The starting design is an antibody Fv directed at a bacterial DUF2442 domain-containing protein.

Target sequence: MNPRIKQVIPRDDYKLLLFFTNGEKGVYDCLHLLDFGVFKELQDKNYFKLAKALHGTVVWPHEQDICPDTLYLDSVKENA

Starting heavy and light chains: VH: EVKLVESGGGLVKPGGSLKLSCAASGFTLSTLILSWIRQTPEKRLEWVATILDVSSDTWYPDSVKGRFTISKDNARNTLYLQMSSLRSGDTALYYCTRRSESLLGLTVWGQGTTVTVSS VL: DVLMTQTPLSLPVSLGDQASISCRSSQSLLNKVLGNKLEWYLQKPGQSPKLLIYKASNRFSGVPDRFSGSGSGTDFTLKISRVEAEDLGVYYCFQTRNESFTFGSGTKLEIK

Here is the predicted structure of the unmutated complex.
């Protein structure tokens, strides 16, 4: 089972800084989502920054969430 | 190297069903957006299905909605297209495609698999 | 549905000529965050399509600089400054605005 999201820090360039339960951290780029379905709302930077870690993944107030396996597998890891 | 290989095409009668497979191979096989694109005998390219990696949401044009289902099996690194209620207008070469990295377009295409719907 | 009108349908050229292909959409393809959601592809005989241009004007890796894309909103152009034999085939524009996608009808670039 891949590590889960412990903490998220949304950045103002539509990227998420992710802290995983195994101590790794990574950056996930949300740009590709912004033209799809419920994720179009993320284009508003004031709304994007409302991302939070909940139940091992990232969620937004209007029930957008991202598969935690995708967040781990597709984020660029920054273990320095 | 990243590679996509379609299979499962064939001859089928109108009203029939067929399931296409697209096997992915190579390193770092996470995908962001996966699609099926078909090319008609007249050489028109038509989008037929997309699956989003982050939520498994799917989208289809009206011409196939309700008849086609895109799905994936991450453990087998395989994309599927289940087709039902096939019509002569569904005759085409079916490609699977992957949009690599944000906003770069369809950078990985298979060779295609042919579906022929004929009485 | 977004209608994509591509002209010309056939473009005969001599090697070394400049070529110009037009693509027009029924709706704006400009996303204020993501830019123009318009791509260009080349399909050579017997091959799958290959990406040339993304976001209307950006060349994909390995694409020669004789290819250039321009335009915004509803009007887009692909230019080839000096056509080479390897450039022959069918060119498609492709709109990806939102979750519904449409190809143009194609332009066959061929020798006179």
């Amino acid at each position: 089972m891949n590590p889960r999201i412990k903490q998220v820090i949304p950045r103002d360039d539509y990227k998420l800084l992710l802290f995983f339960t195994n101590g790794e951290k990574g950056v996930y780029d949300c740009l590709h989502l912004l033209d799809f379905g419920v994720f179009k709302e993320l284009q508003d930077k004031n709304y994007f920054k409302l991302a939070k870690a909940l139940h091992g993944t990232v969620v937004w107030p209007h029930e957008q969430d991202i598969c935690p396996d995708t967040l781990y597998l597709d984020s660029v890891k920054e273990n320095a | 190297e990243v590679k996509l290989v379609e299979s499962g095409g064939g001859l089928v009668k109108p009203g029939g069903s067929l399931k296409l497979s697209c096997a992915a191979s190579g390193f770092t096989l996470s995908t962001l957006i996966l699609s099926w694109i078909r090319q008609t005998p007249e050489k028109r390219l038509e989008w037929v299905a997309t699956i989003l990696d982050v939520s498994s949401d799917t989208w289809y044009p009206d011409s196939v909605k309700g008849r086609f289902t895109i799905s994936k099996d991450n453990a087998r690194n395989t994309l599927y297209l289940q087709m039902s209620s096939l019509r002569s207008g569904d005759t085409a070469l079916y490609y699977c495609t992957r949009r690599s990295e944000s906003l770069l377009g369809l950078t990985v295409w298979g060779q295609g698999t042919t579906v022929t719907v004929s009485s | 549905d977004v209608l994509m009108t591509q002209t010309p349908l056939s473009l005969p050229v001599s090697l070394g000529d400049q070529a110009s292909i037009s693509c027009r959409s029924s709706q704006s393809l400009l996303n204020k965050v993501l830019g123009n959601k318009l791509e260009w592809y080349l399909q050579k005989p017997g091959q799958s399509p290959k990406l040339l241009i993304y976001k209307a004007s950006n060349r994909f890796s390995g694409v020669p600089d004789r290819f250039s894309g321009s335009g915004s909103g509803t009007d887009f152009t692909l230019k080839i400054s000096r056509v080479e034999a390897e450039d022959l085939g069918v060119y498609y524009c492709f709109q990806t605005r939102n979750e519904s996608f449409t190809f143009g009808s194609g332009t066959k670039l061929e020798i006179k």

Residues are numbered sequentially along each chain, without an antibody numbering scheme. All structures and outcomes here come from computation, and none is measured.

The heavy-chain CDR-H2 loop lies against a hydrophobic patch formed by target L33, F39 and I66, while side chains from both antibody chains surround target F36. The light-chain CDR-L1 loop covers target Y14, L31 and L34, and CDR-L3 forms salt bridges with target D35 and K40. Each variant is built from the best design so far and compared with it.

Problem 1. Heavy-chain S55 grazes target F39, and light-chain L34 rests against target L31, L34 and D35. Are heavy-chain S55G and light-chain L34Q tolerated together without loss of predicted affinity?

Solution. No, predicted affinity falls sharply, and the variant has no reliable pose. Glutamine may be too polar for the target's leucines, or glycine may loosen CDR-H2. Their effects cannot be separated, and neither is kept.

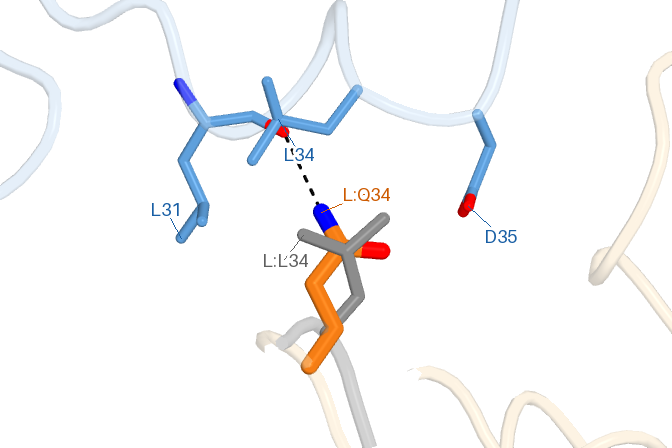
Light-chain L34Q is shown beside target L31, L34 and D35, with the old side chain gray, the new one orange and target residues blue. Here and below, any dashes link polar atoms that lie close in one sampled model; the text counts only contacts that most of the models share.

Problem 2. Heavy-chain S30 brushes target L73 and D74, and heavy-chain D57 just reaches target F39. Is the variant with heavy-chain S30P and D57R predicted to be the better binder?

Solution. No, it is predicted to be far worse, and its placement is uncertain. Such slight contacts do not explain the loss, though proline could distort CDR-H1 or the charge reversal could disturb CDR-H2.

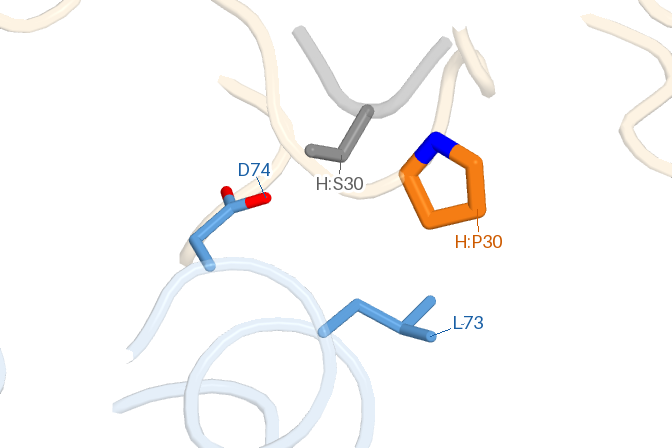
Heavy-chain S30P is laid onto the earlier design's pose, near target L73 and D74.

Problem 3. Heavy-chain V54 nestles among target L33, F39 and I66, with a backbone hydrogen bond to target C67. Light-chain N98 hydrogen-bonds to target K40 and, through its backbone, to target D35. What happens to binding with heavy-chain V54I and light-chain N98D?

Solution. Binding is predicted to deteriorate greatly, leaving no dependable contacts to examine. Isoleucine might overfill a snug site, or the new aspartate might be repelled by target D35.

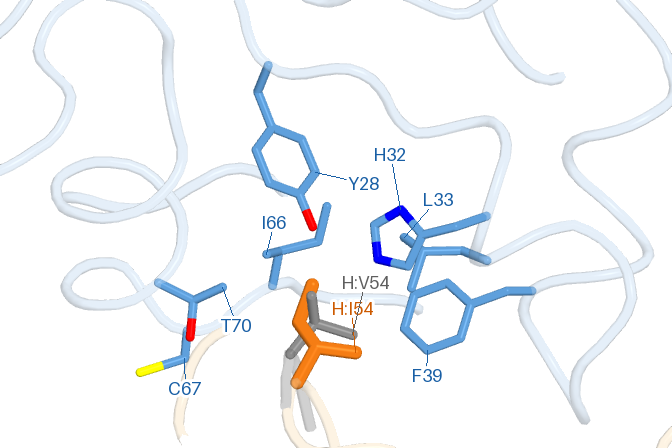
Heavy-chain V54I is shown among target L33, F39, I66 and C67.

Problem 4. Heavy-chain S102, in CDR-H3, makes no lasting contact with the target. Would you expect the heavy-chain S102G version to bind better than the best design so far?

Solution. No, the two are predicted to be on par. Glycine also stays out of regular contact, which suggests that the serine side chain contributes little. The starting design stays in place.

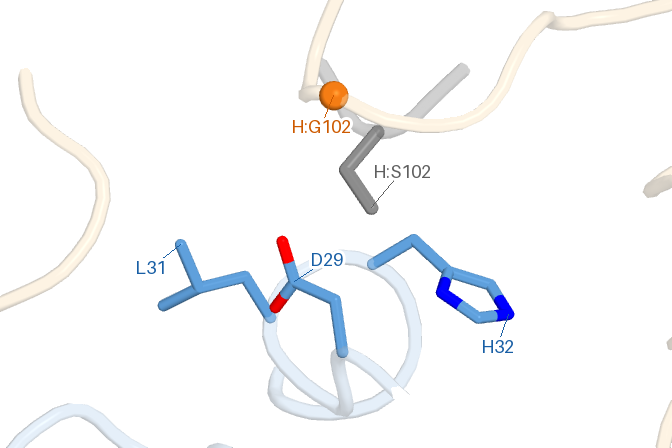
Heavy-chain S102G is shown with target D29, L31 and H32.

Problem 5. Heavy-chain L103 leans on target L31. Is heavy-chain L103I tolerated without loss of predicted affinity?

Solution. No, predicted affinity drops. Isoleucine loses hold of target L31, while heavy-chain E101 and L104 settle against target H32, bringing that glutamate near target D74. Heavy-chain D53 moves away from target D74 and loses its backbone hydrogen bond to target T70, and light-chain N31 loses its bond to target D35. Branching closer to the backbone may shift CDR-H3 and its neighbours, but no single lost contact clearly accounts for the result.

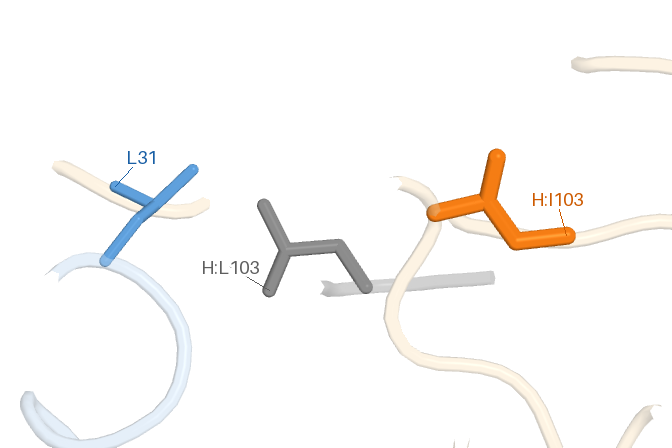
Heavy-chain L103I is shown beside target L31.

Problem 6. Heavy-chain L52 fits against target L33, F36 and F39, while heavy-chain S102 has no regular partner. Is the variant with heavy-chain L52W and S102R predicted to be the better binder?

Solution. No, it is predicted to be much worse and cannot be placed with confidence. Tryptophan is plausibly too bulky for the space beside the target's phenylalanines, although the arginine may also contribute.

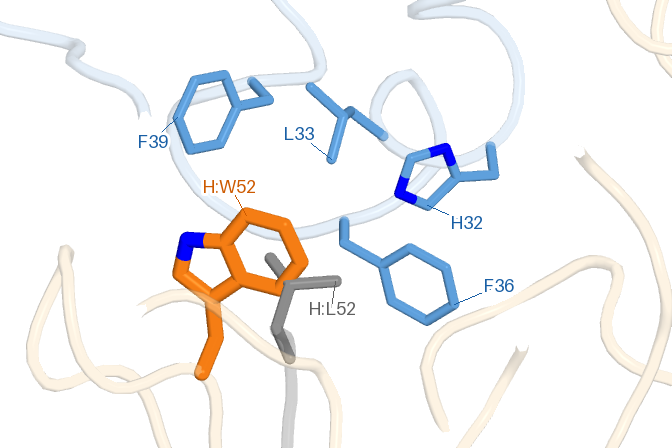
Heavy-chain L52W is shown with target H32, L33, F36 and F39.

Problem 7. Heavy-chain D53 makes a backbone hydrogen bond to target T70 and lies near the like-charged target D74. Light-chain N98 bonds to target D35 and K40. What happens to binding with heavy-chain D53W and light-chain N98R?

Solution. Modelled binding deteriorates severely, and no trustworthy pose emerges. Any relief from removing the negative charge may be outweighed by tryptophan's bulk, or by placing a positive arginine near target K40.

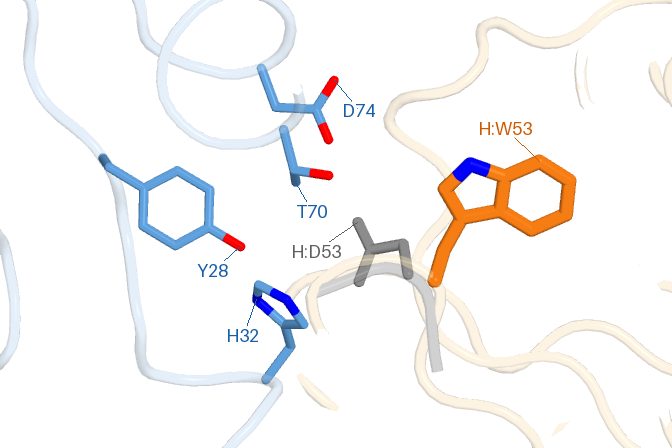
Heavy-chain D53W is shown with target Y28, H32, T70 and D74.

Problem 8. Light-chain E99 lies along target F36 and forms a salt bridge with target K40, while heavy-chain D53 sits by target T70 and D74. Would you expect heavy-chain D53S with light-chain E99D to improve on the best design so far?

Solution. No, this is predicted to be a far poorer binder, with an unsettled pose. Aspartate keeps glutamate's charge but is one carbon shorter, so it may fall short of target K40 and F36. The loss of the heavy-chain D53 side chain could also matter.

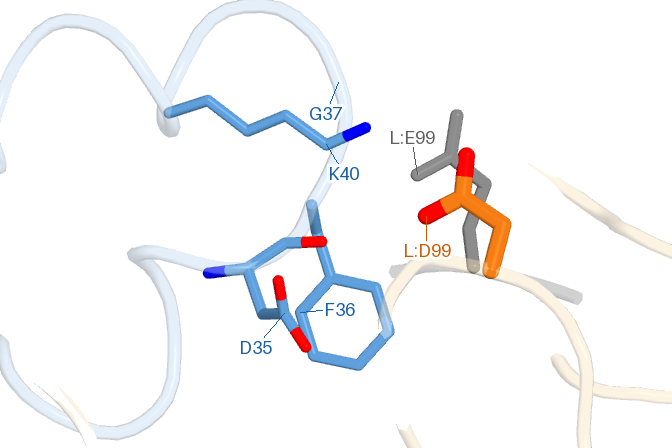
Light-chain E99D is shown beside target D35, F36, G37 and K40.

Problem 9. Heavy-chain L32 presses against target H32 and D74, and light-chain R97 forms a salt bridge with target D35. Are heavy-chain L32T and light-chain R97S tolerated without loss of predicted affinity?

Solution. Yes, and predicted affinity even improves, so both replacements are carried forward. Neither new residue touches the target consistently. Heavy-chain E101 and L104 now meet target H32, with the glutamate near target D74. Heavy-chain L103 leaves target L31, and light-chain N31 and N98 lose their hydrogen bonds to target D35.

Smaller side chains may let the loops settle more comfortably. However, a similar CDR-H3 shift accompanies the loss with heavy-chain L103I, so the contacts do not explain the gain, and neither replacement can take sole credit.

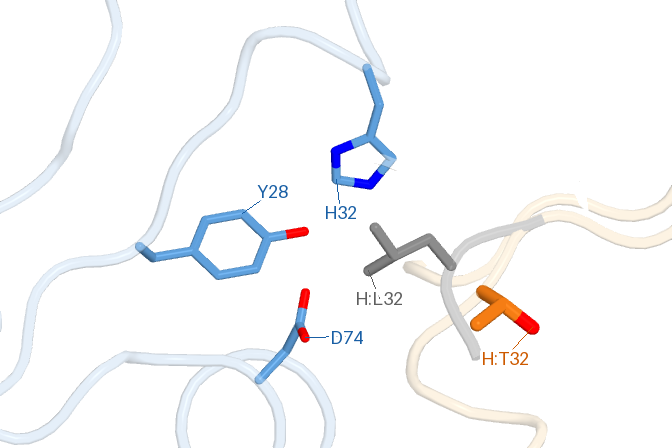
Heavy-chain L32T is shown with target Y28, H32 and D74.

Problem 10. Light-chain F101 sets its ring against target F36. Is the light-chain F101Y variant predicted to be the better binder?

Solution. No, it is predicted to be worse. Tyrosine only skims target F36. Heavy-chain D53 and L103 gain contact with target H32, and the latter also with target L31, but heavy-chain S30, T31 and E101 lose contacts with target T70, L73 and H32, respectively. The polar hydroxyl may suit this hydrophobic spot poorly and nudge the binder aside.

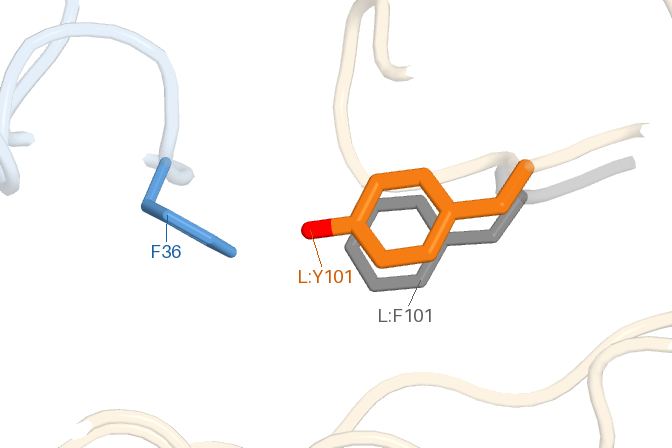
Light-chain F101Y is shown beside target F36.

Problem 11. Light-chain N31 lightly touches target Q43, and light-chain V33 rests on target Y14 and Q43. What happens to binding with light-chain N31D and V33S?

Solution. Binding is expected to deteriorate greatly, and the pose becomes unreliable. Serine offers little hydrophobic surface to target Y14, and aspartate adds a negative charge to a loop near target D35. Either could be responsible.

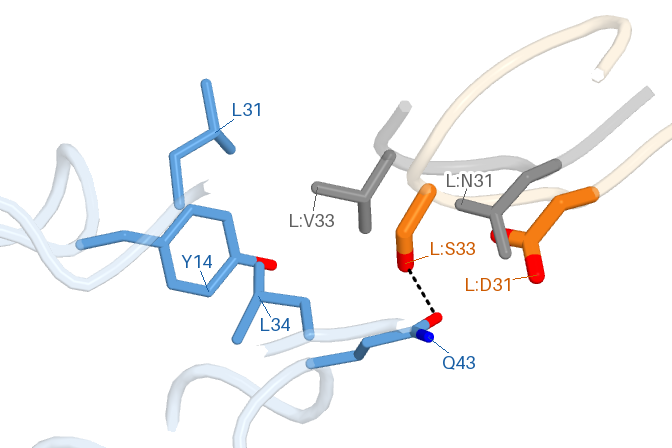
Light-chain V33S and N31D are shown with target Y14, L31, L34 and Q43.

Problem 12. Heavy-chain V54 now contacts target L33, F39, I66 and T70, and pairs its backbone with that of target C67. Would you expect the heavy-chain V54T version to bind better than the best design so far?

Solution. No, it is predicted to be a much poorer binder. Threonine keeps the backbone bond and the contacts with target L33 and I66, but loses those with target F39 and T70. It has nearly valine's shape, so the likely cost is burying a hydroxyl where a methyl group sat. The earlier variant containing isoleucine hints that size matters too.

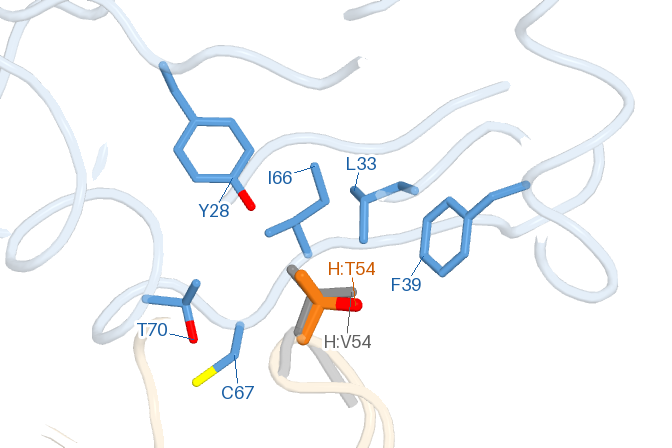
Heavy-chain V54T is shown among target L33, F39, I66, C67 and T70.

Problem 13. Neither heavy-chain S102 nor light-chain K32 keeps in contact with the target. Are heavy-chain S102P and light-chain K32E tolerated without loss of predicted affinity?

Solution. No, the predicted loss is large. Proline grazes target D29, and the glutamate finds no steady partner. Heavy-chain L103 returns to target L31, while heavy-chain E101 and L104 leave target H32. Since glycine is tolerated at the same position, proline's rigidity may be reshaping CDR-H3, though the light-chain charge reversal cannot be ruled out.

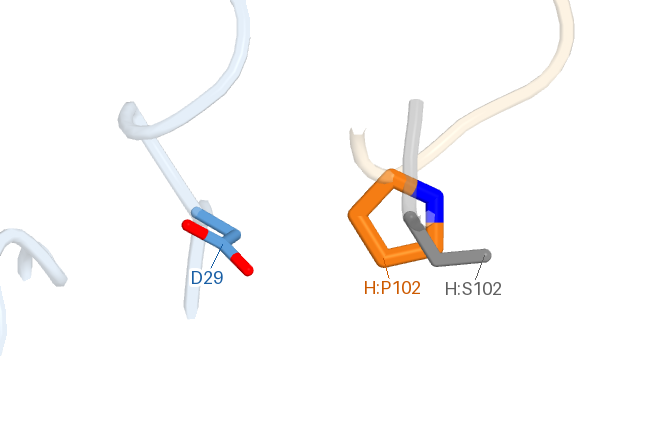
Heavy-chain S102P is shown near target D29.

Problem 14. Light-chain L34 lies against target L31, L34 and D35. Is the light-chain L34R variant predicted to be the better binder?

Solution. No, it is predicted to be far worse, with no convincing placement. Arginine could in principle pair with target D35, but nonpolar contact with the target's leucines seems to matter more. That reading also fits the earlier variant with glutamine here.

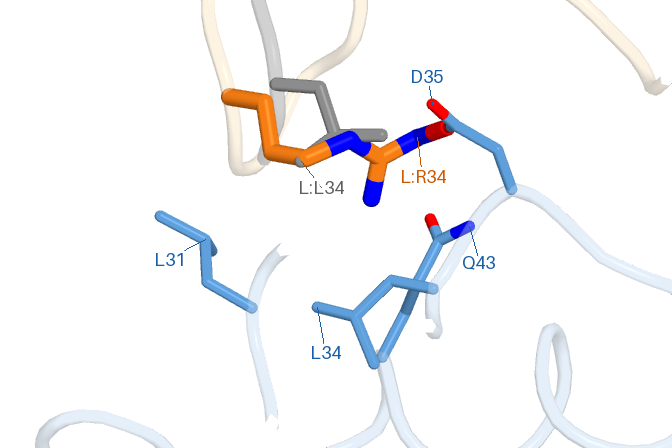
Light-chain L34R is shown with target L31, L34, D35 and Q43.

Problem 15. Light-chain F101 still rests against target F36. What happens to binding when the binder carries light-chain F101W?

Solution. Binding is predicted to improve, and the replacement is kept. Tryptophan maintains the contact with target F36, while heavy-chain R99 gains a salt bridge with target D35 and a hydrogen bond to the backbone of target H32. A broader ring without tyrosine's hydroxyl may fill the space better and help position the arginine.

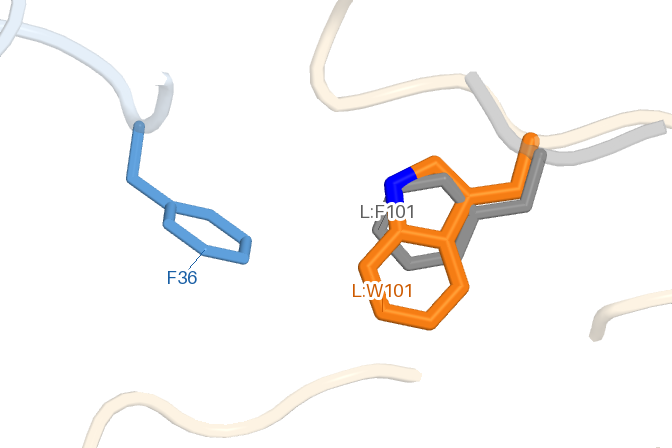
Light-chain F101W is shown beside target F36.

The best design overall carries heavy-chain L32T with light-chain R97S and F101W. It is predicted to bind far better than the starting design, and its modelled interface is moderately confident.

Final sequence: VH: EVKLVESGGGLVKPGGSLKLSCAASGFTLSTTILSWIRQTPEKRLEWVATILDVSSDTWYPDSVKGRFTISKDNARNTLYLQMSSLRSGDTALYYCTRRSESLLGLTVWGQGTTVTVSS VL: DVLMTQTPLSLPVSLGDQASISCRSSQSLLNKVLGNKLEWYLQKPGQSPKLLIYKASNRFSGVPDRFSGSGSGTDFTLKISRVEAEDLGVYYCFQTSNESWTFGSGTKLEIK

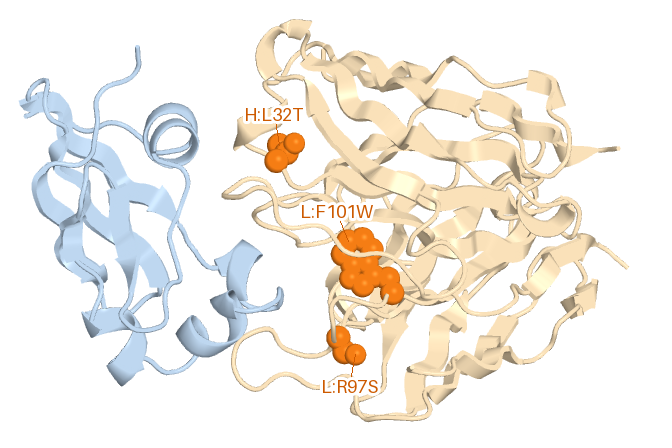
The final complex is shown with the target pale blue, the binder pale orange and the side chains that differ from the start as orange spheres.

Against this target, the predictions favor closely fitting hydrophobic side chains: heavy-chain L52 and V54 on the patch around target L33 and F39, light-chain L34 on target L31 and L34, and probably light-chain V33 on target Y14. Around target F36, alongside heavy-chain I33 and W59, light-chain position 101 does best with tryptophan, then phenylalanine, then tyrosine.

In the favored design, light-chain E99 pairs with target K40, and heavy-chain R99 and light-chain K37 pair with target D35. Heavy-chain backbone groups bond to target C67 and T70. Small residues at heavy-chain 32 and light-chain 97 are favored as a pair, even though they give up direct contacts.

The clearest things to avoid are a hydroxyl at heavy-chain 54 or light-chain 101, arginine at light-chain 34 and isoleucine at heavy-chain 103. With less certainty, because the replacements come in pairs, the predictions also disfavor extra bulk in CDR-H2, proline at heavy-chain 30 or 102, a charge at light-chain 98 and a shorter acid at light-chain 99.